# Reshaping a nanobody against a cupin barrel protein

A lysine on one of the target's strands is the landmark of this site, offering a binder both a charged tip for polar partners and a long hydrocarbon stem to lean against. The target is a Cupin 2 conserved barrel domain-containing protein from Actinomycetes, and the binder is a 116-residue nanobody. All structures and binding effects described here are predicted by computation, and none has been measured in a laboratory.

Target sequence: MDKKSLTAAARQQLKLAASATSGRSSQTLYGGHTHSLRQTLIALTAGQSLAEHETHGEATLQVLTGTLILICGTNEWKGSPGDLLVIPSARHSVKAIDDAVFLLTVAK

Starting nanobody: EVQLVESGGGLVQPGRSLTLSCAASGFISSYDSVGWYRQAPGKQRELVAAIFRRYINYADSVKGRFTISRDNAKNSIYLQMNSLRPEDTALYYCAAQKVSETDNYWGQGTQVTVSS

This is the structural model for those sequences.
């Protein structure tokens, strides 16, 4: 049985992002080739972003700390801690307004 | 593509003010985000202030003291820095970004030194 504290993981992941040249870090918490579910913890320091992606499956974004914007074309959705954002199937990007950590869940 | 050139840095005493300017060679109005970052010796570059579409954000350490502004007609970005402190000493970079891209466009930086 594996257990992870999302609170502790988010804090550590942001420290890694802060020391990285890109201002970004990630860690897969659950998943792999044999799994249909993948959960990845992603940290972005203030002002950093993830470039446009297209998701081939259902995906959600749970905001753990900080404020971020999910962007799809001209549409945008603000996320704050405790928010769950349903990721559209279209191309999307994420922008951190301040230091932010979120849990990305993808089902293949 | 945009080229960014910062100016207005210098040596100042604590409590004084400086205004940084960033001249752009391309249209900054076409960028979703414009901002100022700083890097102190031995530290990673950190956000100081940014305008992202309708959102304005400041680092907690500069809130109430620094003001970012953008003049699209002059194709320039400004940082008004009031009540400067020794911990504000850093190389200050202007940056611009589109949401379709991951990386920022960066200037070469302008040094700000706050010292007695």
């Amino acid at each position: 049985m594996d257990k992870k504290s999302l609170t502790a993981a988010a804090r550590q992941q942001l420290k890694l992002a802060a020391s990285a040249t890109s201002g970004r870090s990630s860690q897969t918490l659950y998943g792999g080739h044999t799994h249909s579910l993948r959960q990845t913890l992603i940290a972005l320091t203030a002002g950093q972003s993830l470039a446009e992606h297209e998701t081939h499956g259902e995906a959600t974004l749970q905001v753990l700390t900080g404020t971020l914007i999910l962007i799809c074309g001209t549409n945008e959705w603000k996320g704050s801690p405790g928010d769950l954002l349903v990721i559209p199937s279209a191309r999307h990007s994420v922008k951190a307004i301040d230091d932010a950590v979120f849990l990305l869940t993808v089902a293949k | 593509e945009v080229q960014l050139v910062e100016s207005g840095g210098g040596l100042v005493q604590p409590g004084r003010s400086l205004t940084l300017s960033c001249a752009a060679s391309g249209f900054i109005s076409s960028y979703d985000s414009v901002g100022w970052y700083r890097q102190a010796p031995g530290k990673q570059r950190e956000l100081v202030a940014a305008i992202f579409r309708r959102y304005i954000n400041y680092a907690d350490s500069v809130k109430g003291r620094f003001t970012i502004s953008r003049d699209n007609a002059k194709n320039s970005i400004y940082l008004q820095m009031n009540s400067l402190r020794p911990e504000d000493t850093a190389l200050y970079y202007c940056a611009a970004q589109k949401v379709s891209e991951t990386d920022n466009y960066w200037g070469q930086g302008t040094q700000v030194t706050v010292s007695s």

Residues are numbered sequentially along each chain, without an antibody numbering scheme. The lysine is target K95, which at the start hydrogen-bonds to binder S33 in CDR1 and binder Q97 in CDR3, the first and third binding loops. CDR2 covers target isoleucines I69, I71 and I97 and forms salt bridges with target E76. Each trial makes substitutions in the best design so far, called the parent sequence.

Trial 1. The substitutions are N57→T in CDR2 and N104→F in CDR3. Binder N57 rests on target I97 and hydrogen-bonds to its backbone, while binder N104 has no steady partner. The ranking is essentially unchanged, so the parent sequence stays. T57 reproduces the asparagine's contacts and F104 settles against target Q48, but binder T102 loses its hydrogen bond to the backbone of target A51. The gain and the loss may offset each other.

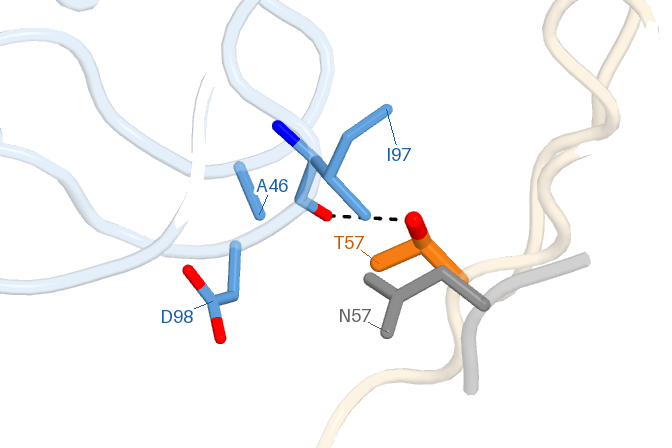
N57→T is shown near target A46, I97 and D98, with the old side chain in gray, the new one in orange and target residues in blue. In every panel, a dashed line is a polar contact in that particular model; the text follows the consensus of the predictions, so the two can differ.

Trial 2. F52→L and N57→T in CDR2 come with T102→S in CDR3. Binder F52 lies across target I69, I71, K95 and I97, while N57 and T102 hydrogen-bond to the target backbone at I97 and A51, respectively. Predicted affinity rises, and all three substitutions enter the parent sequence. L52 touches only target K95 and I97, T57 keeps the backbone bond, and S102 merely grazes the target. Binder S33, R53 and R54 gain packing against target K95, I71 and E76, respectively. A smaller residue at 52 may let its neighbours settle closer, though this trial cannot apportion the credit.

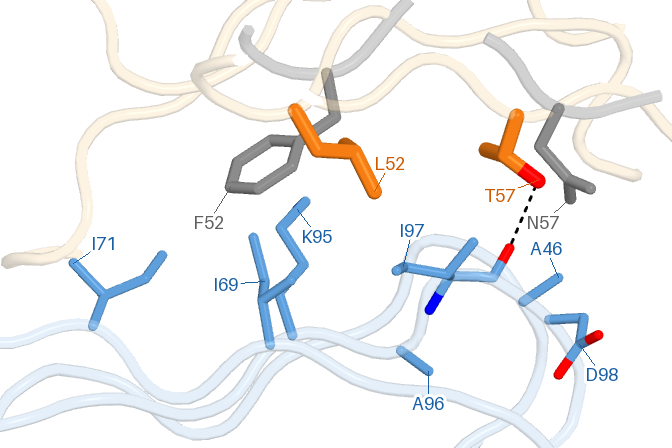
F52→L and N57→T are shown with target residues including I69, I71, K95 and I97.

Trial 3. R53→W and Y55→D both alter CDR2. Binder R53 forms a salt bridge with target E76, hydrogen-bonds to the backbone of target G73 and leans on target I71. Binder Y55 lies against target I69, E76 and K78. The variant ranks far worse and is discarded. It has no reliable modelled position on the target, so its contacts cannot be read. Removing a positive charge and adding a negative one near target E76 is a plausible cause.

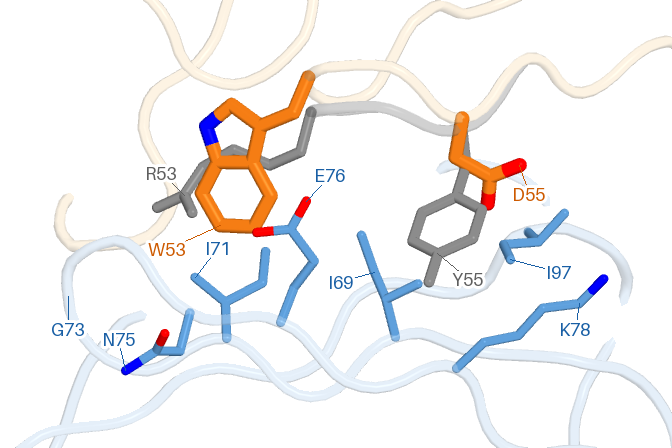
R53→W and Y55→D are overlaid on the parent's pose near target I69, I71, G73, E76 and K78.

Trial 4. S33→D and Q97→W replace binder residues that hydrogen-bond to target K95, with Q97 also bonding to target S49. The modelled interaction gets weaker, and neither substitution is kept. D33 makes a salt bridge with the lysine, but W97 only brushes the target. Binder R53 loses its bond to target G73, and binder V99 loses its backbone bond to target E52 and its contact with target I71. The new charge pair apparently cannot pay for the disturbance around it.

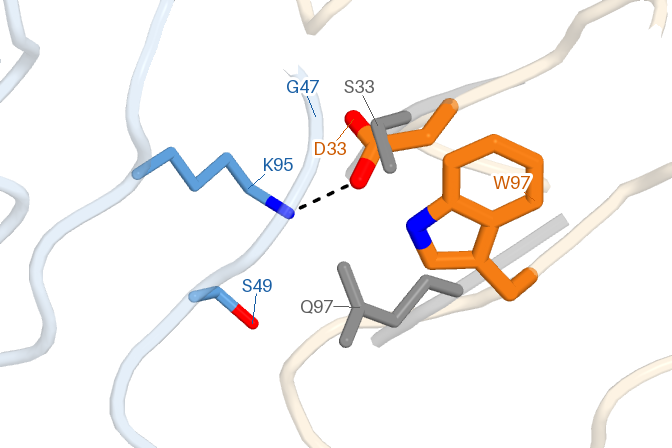
Q97→W and S33→D are shown with target G47, S49 and K95.

Trial 5. V99→I and E101→V fall in CDR3. Binder V99 pairs backbone to backbone with target E52 and touches target E52 and I71, while binder E101 skims target S49 and A51. The pair is predicted to be helpful and joins the parent sequence. I99 keeps the contacts with target E52, and V101 hardly meets the target. Elsewhere, binder D32 gains a salt bridge and packing with target K95, and binder L52 reaches target G47. The benefit may come from this wider adjustment, which either substitution could cause.

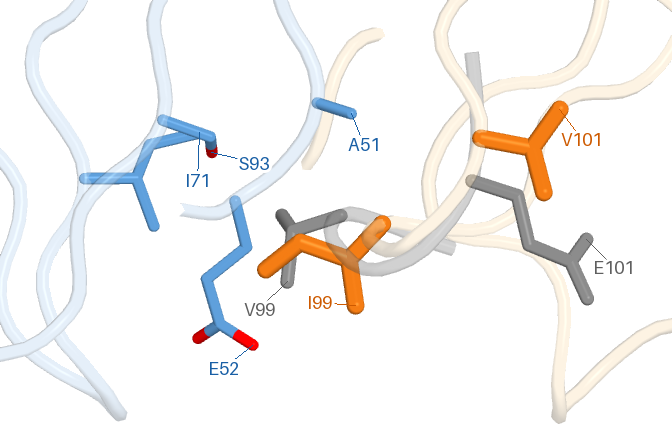
V99→I and E101→V are shown with target A51, E52, I71 and S93.

Trial 6. This trial combines Y55→N, I99→R and D103→A. Binder Y55 sits on target I69, K78 and I97, binder I99 pairs with the backbone of target E52, and binder D103 forms a salt bridge with target R24. Predicted affinity falls sharply, leaving the parent sequence in place. No dependable bound arrangement emerges. Losing an aromatic surface, losing a charge pair and fitting in a long arginine could each contribute.

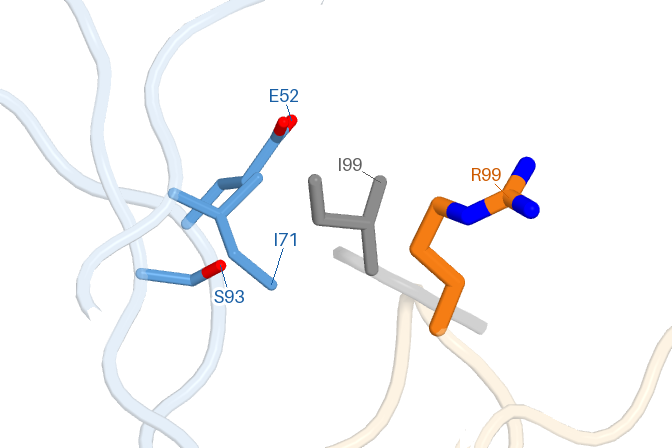
I99→R is shown with target E52, I71 and S93.

Trial 7. S102→E is the only substitution. Binder S102 hydrogen-bonds through its backbone to target R24 and also bonds to the backbone of target A51. The design ranks far worse and is set aside. Yet E102 keeps the A51 bond, packs against target R24, L50 and A51, and forms a salt bridge with R24, while binder L52 loses touch with target G47. These contacts do not explain so large a drop. One possibility is the cost of stripping water from a partly buried carboxylate.

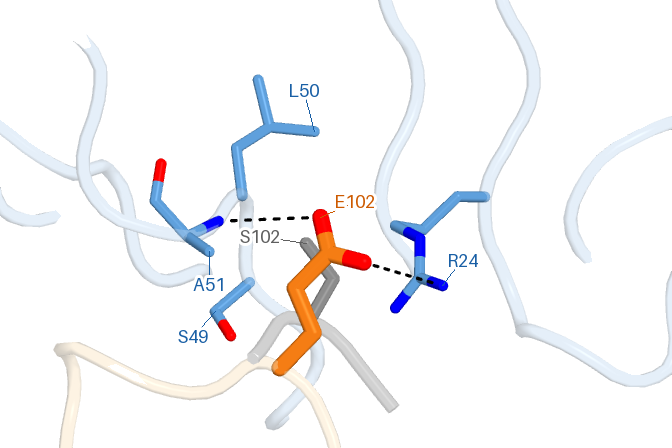
S102→E is shown with target R24, S49, L50 and A51.

Trial 8. L52→F is paired with D103→S. Binder L52 touches target G47 and I97, and binder D103 holds the salt bridge to target R24. The modelled interaction gets much weaker, so neither is retained. F52 lies on target I71 and K95, S103 finds no lasting partner, and binder D32 loses its hold on target K95. New contacts, including those of binder Q44 with target S19, seem unable to replace the lost salt bridges.

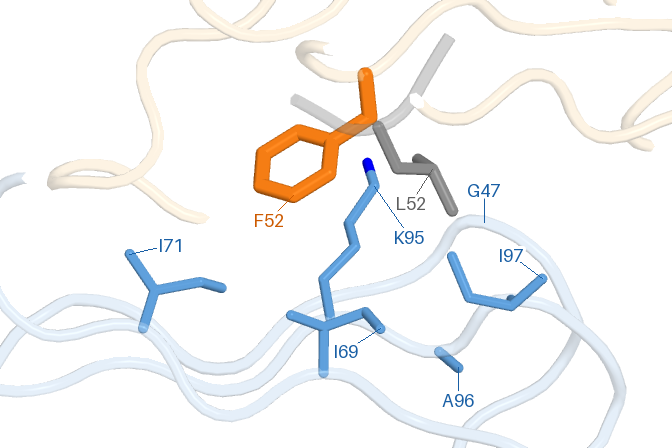
L52→F is shown with target G47, I69, I71, K95, A96 and I97.

Trial 9. D32→K in CDR1 accompanies S100→R in CDR3. Binder D32 forms a salt bridge with target K95, whereas binder S100 only grazes target A51. Together they are predicted to be very harmful and are dropped. The variant cannot be placed on the target with confidence. Repulsion between the new lysine and target K95 is a natural suspect, although the arginine's effect is not separated out.

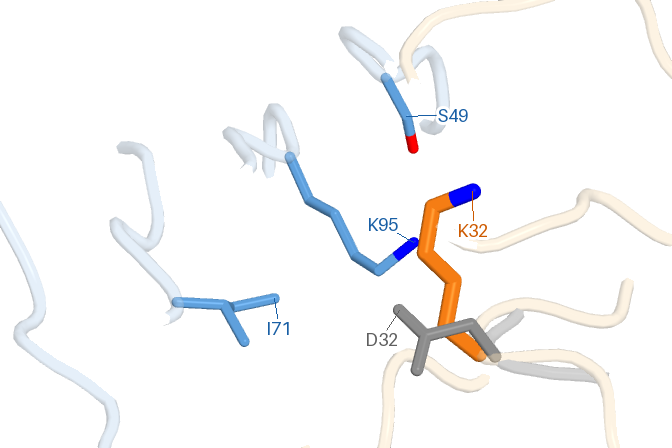
D32→K is overlaid on the parent's pose near target S49, I71 and K95.

Trial 10. The substitutions are S33→M, R53→H and T57→M. Binder S33 hydrogen-bonds to target K95, binder R53 engages target I71, G73 and E76, and binder T57 bonds to the backbone of target I97. The variant ranks far worse, and the parent sequence stands. Its bound geometry is uncertain. Methionine cannot stand in for a hydrogen-bonding hydroxyl, and histidine is shorter than arginine and mostly uncharged, so several polar links may fail together.

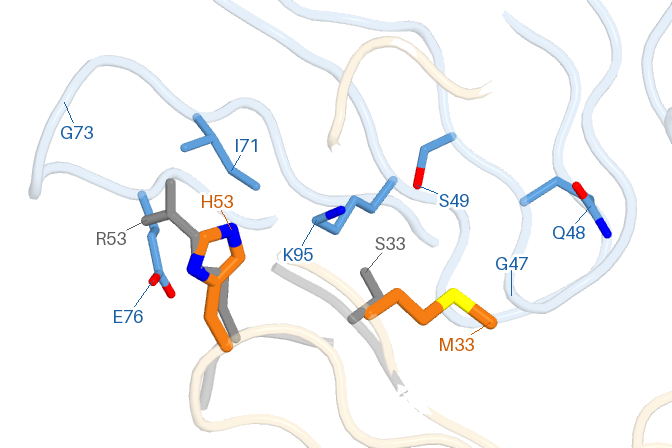
R53→H and S33→M are overlaid on the parent's pose near target I71, G73, E76 and K95.

Trial 11. S33→Q lengthens one polar side chain and Q97→T shortens another. In the parent sequence, they hydrogen-bond to target K95 and S49, respectively. Predicted affinity falls steeply, and the pair is rejected. The modelled complex is too uncertain to reveal new contacts. Polarity alone is probably insufficient here, since hydrogen bonds also depend on reach and direction.

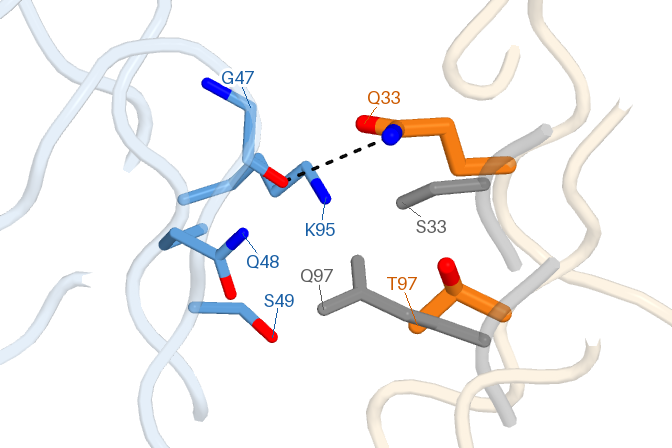
S33→Q and Q97→T are shown with target G47, Q48, S49 and K95.

Trial 12. N104→F returns, this time alone. Binder N104 makes only glancing contact with target Q48. The design ranks better and becomes the parent sequence. F104 lies against target G47 and Q48, although binder L52 slips off target I97. Glycine leaves the backbone exposed, which probably suits a flat ring. The same substitution brings no net gain in trial 1, suggesting that its value depends on the surrounding sequence.

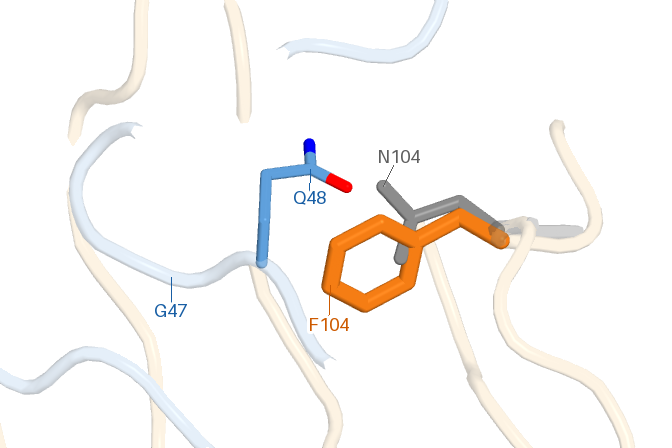
N104→F is shown with target G47 and Q48.

Trial 13. I28→L in CDR1 comes with I99→N in CDR3. Binder I28 has no regular target contact, while binder I99 touches target E52 and S93 and pairs with the E52 backbone. The modelled interaction gets stronger, and both substitutions are carried forward. N99 keeps the backbone pairing and adds hydrogen bonds to target E52 and S93, though binder S102 loses its bond to target R24. L28 still makes no steady contact, so the polar match at 99 is the likelier explanation, but it is not tested alone.

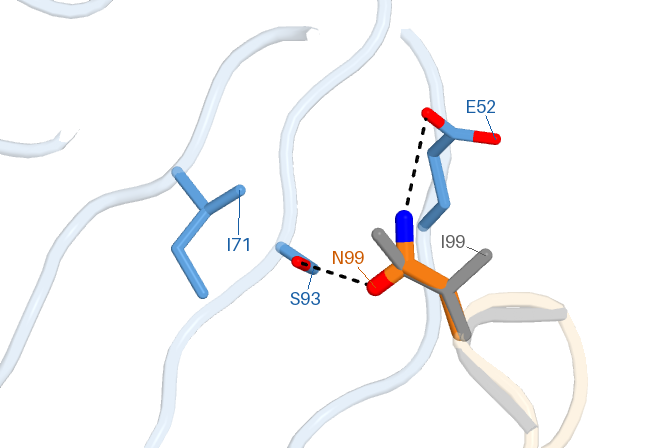
I99→N is shown with target E52, I71 and S93.

Trial 14. S100→G and F104→S both shrink CDR3 side chains. Binder S100 brushes target A51, and binder F104 covers target G47 and Q48. The result ranks far worse and is not kept. S104 has no stable contact, and the backbone bond to target E52 passes from binder N99 to G100. Binder D32 and R53 also lose some packing. Removal of the ring and a shift in a more flexible loop may both matter.

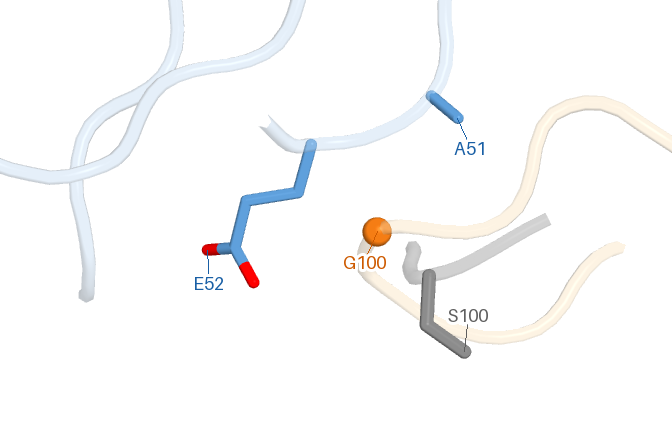
S100→G is shown with target A51 and E52.

Trial 15. L52→F is now made by itself. Binder L52 nestles against target G47, K95 and I97. Predicted affinity falls a long way, so leucine stays. The ring contacts target I69, I71 and K95, but binder D32 loses its salt bridge to target K95, as in trial 8. Binder framework residue Y37 also loses a hydrogen bond to target Q48. The bulkier side chain appears to gain hydrophobic contact at the expense of polar links elsewhere.

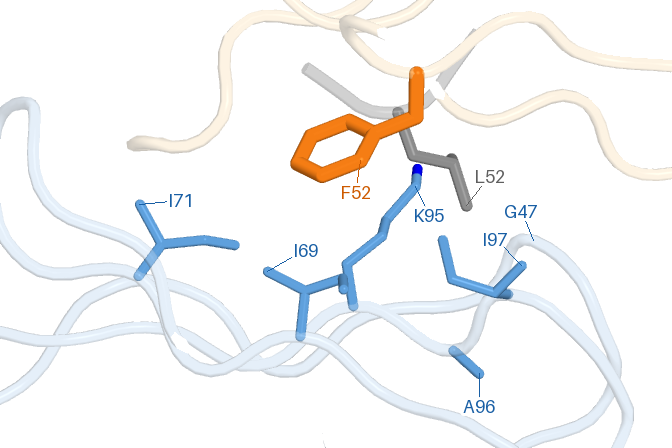
L52→F is shown among target G47, I69, I71, K95, A96 and I97.

Trial 16. L52→S puts a small polar group where the binder's leucine meets target G47, K95 and I97. It is predicted to be strongly harmful, and the parent sequence is unchanged. No trustworthy placement on the target results. Serine probably leaves this nonpolar surface uncovered, so position 52 seems to need a hydrophobic side chain of intermediate size.

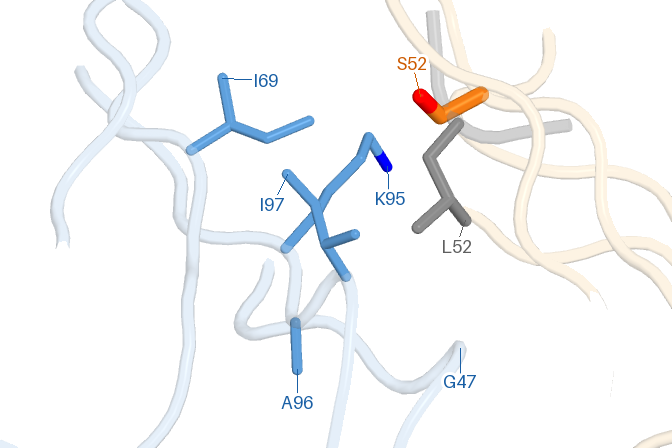
L52→S is overlaid on the parent's pose near target G47, I69, K95, A96 and I97.

Trial 17. Y55→D isolates one of the substitutions from trial 3. Binder Y55 spans target I69, K78 and I97. The modelled interaction gets far weaker, and tyrosine is retained. The variant's position is again unresolved. Aspartate might in principle pair with target K78, but it is probably too short and polar to cover the isoleucines, and it brings negative charge near target E76.

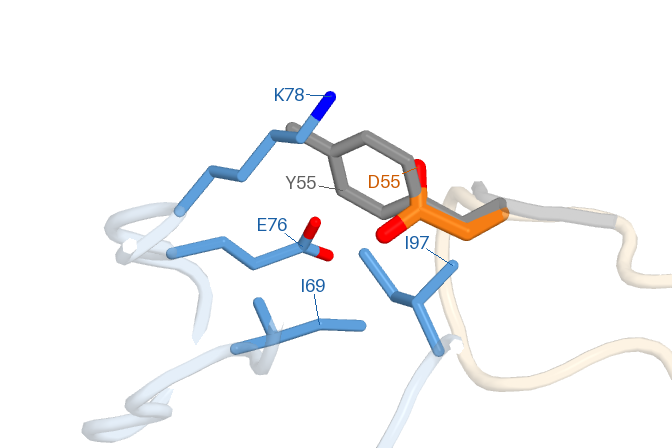
Y55→D is overlaid on the parent's pose near target I69, E76, K78 and I97.

Trial 18. I56→T in CDR2 is combined with F104→A. Binder I56 has no consistent contact with the target, while binder F104 rests on target G47 and Q48. The variant ranks far worse and is discarded. A104 makes no steady contact, and neither does T56. Together with trial 14, this points to the lost ring, although an effect of T56 on the shape of CDR2 cannot be excluded.

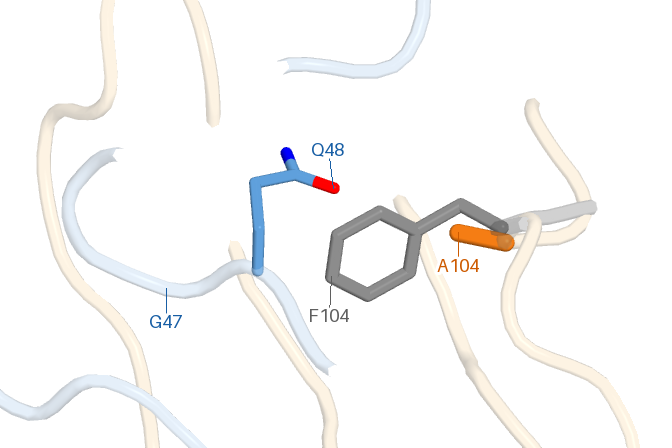
F104→A is shown with target G47 and Q48.

The best design overall is the one from trial 13, which ranks far better than the start and has a confidently predicted interface. Relative to the starting nanobody, it carries I28→L, F52→L, N57→T, V99→N (by way of isoleucine), E101→V, T102→S and N104→F.

Final nanobody: EVQLVESGGGLVQPGRSLTLSCAASGFLSSYDSVGWYRQAPGKQRELVAAILRRYITYADSVKGRFTISRDNAKNSIYLQMNSLRPEDTALYYCAAQKNSVSDFYWGQGTQVTVSS

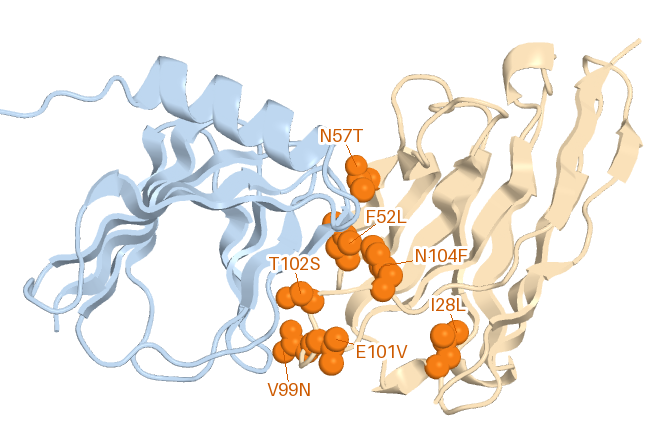
The whole final complex is shown with the target in pale blue, the binder in pale orange and the side chains that differ from the start as orange spheres.

Against this target, the predictions favor surrounding K95 with an acid at binder position 32, a small hydroxyl at 33, glutamine at 97 and leucine at 52, where both phenylalanine and serine fare much worse. In CDR2, the favored design has arginines at 53 and 54 facing target E76, tyrosine at 55 over target I69, K78 and I97, and threonine at 57 bonding to the target backbone, as asparagine also can. In CDR3, it has asparagine at 99 for target E52 and S93, a small neutral residue at 102, an acid at 103 for target R24, and an aromatic ring at 104 over target G47 and Q48.

Single substitutions support the preferences at binder positions 52, 55, 102 and 104, while the others rest on combined changes or on contacts alone. The predictions argue against acids at 55 and 102 and, less directly, against positive charge at 32, long side chains at 33 and small ones at 104. They favor preserving the network around target K95, and a new salt bridge or extra hydrophobic contact is not enough by itself to raise predicted affinity.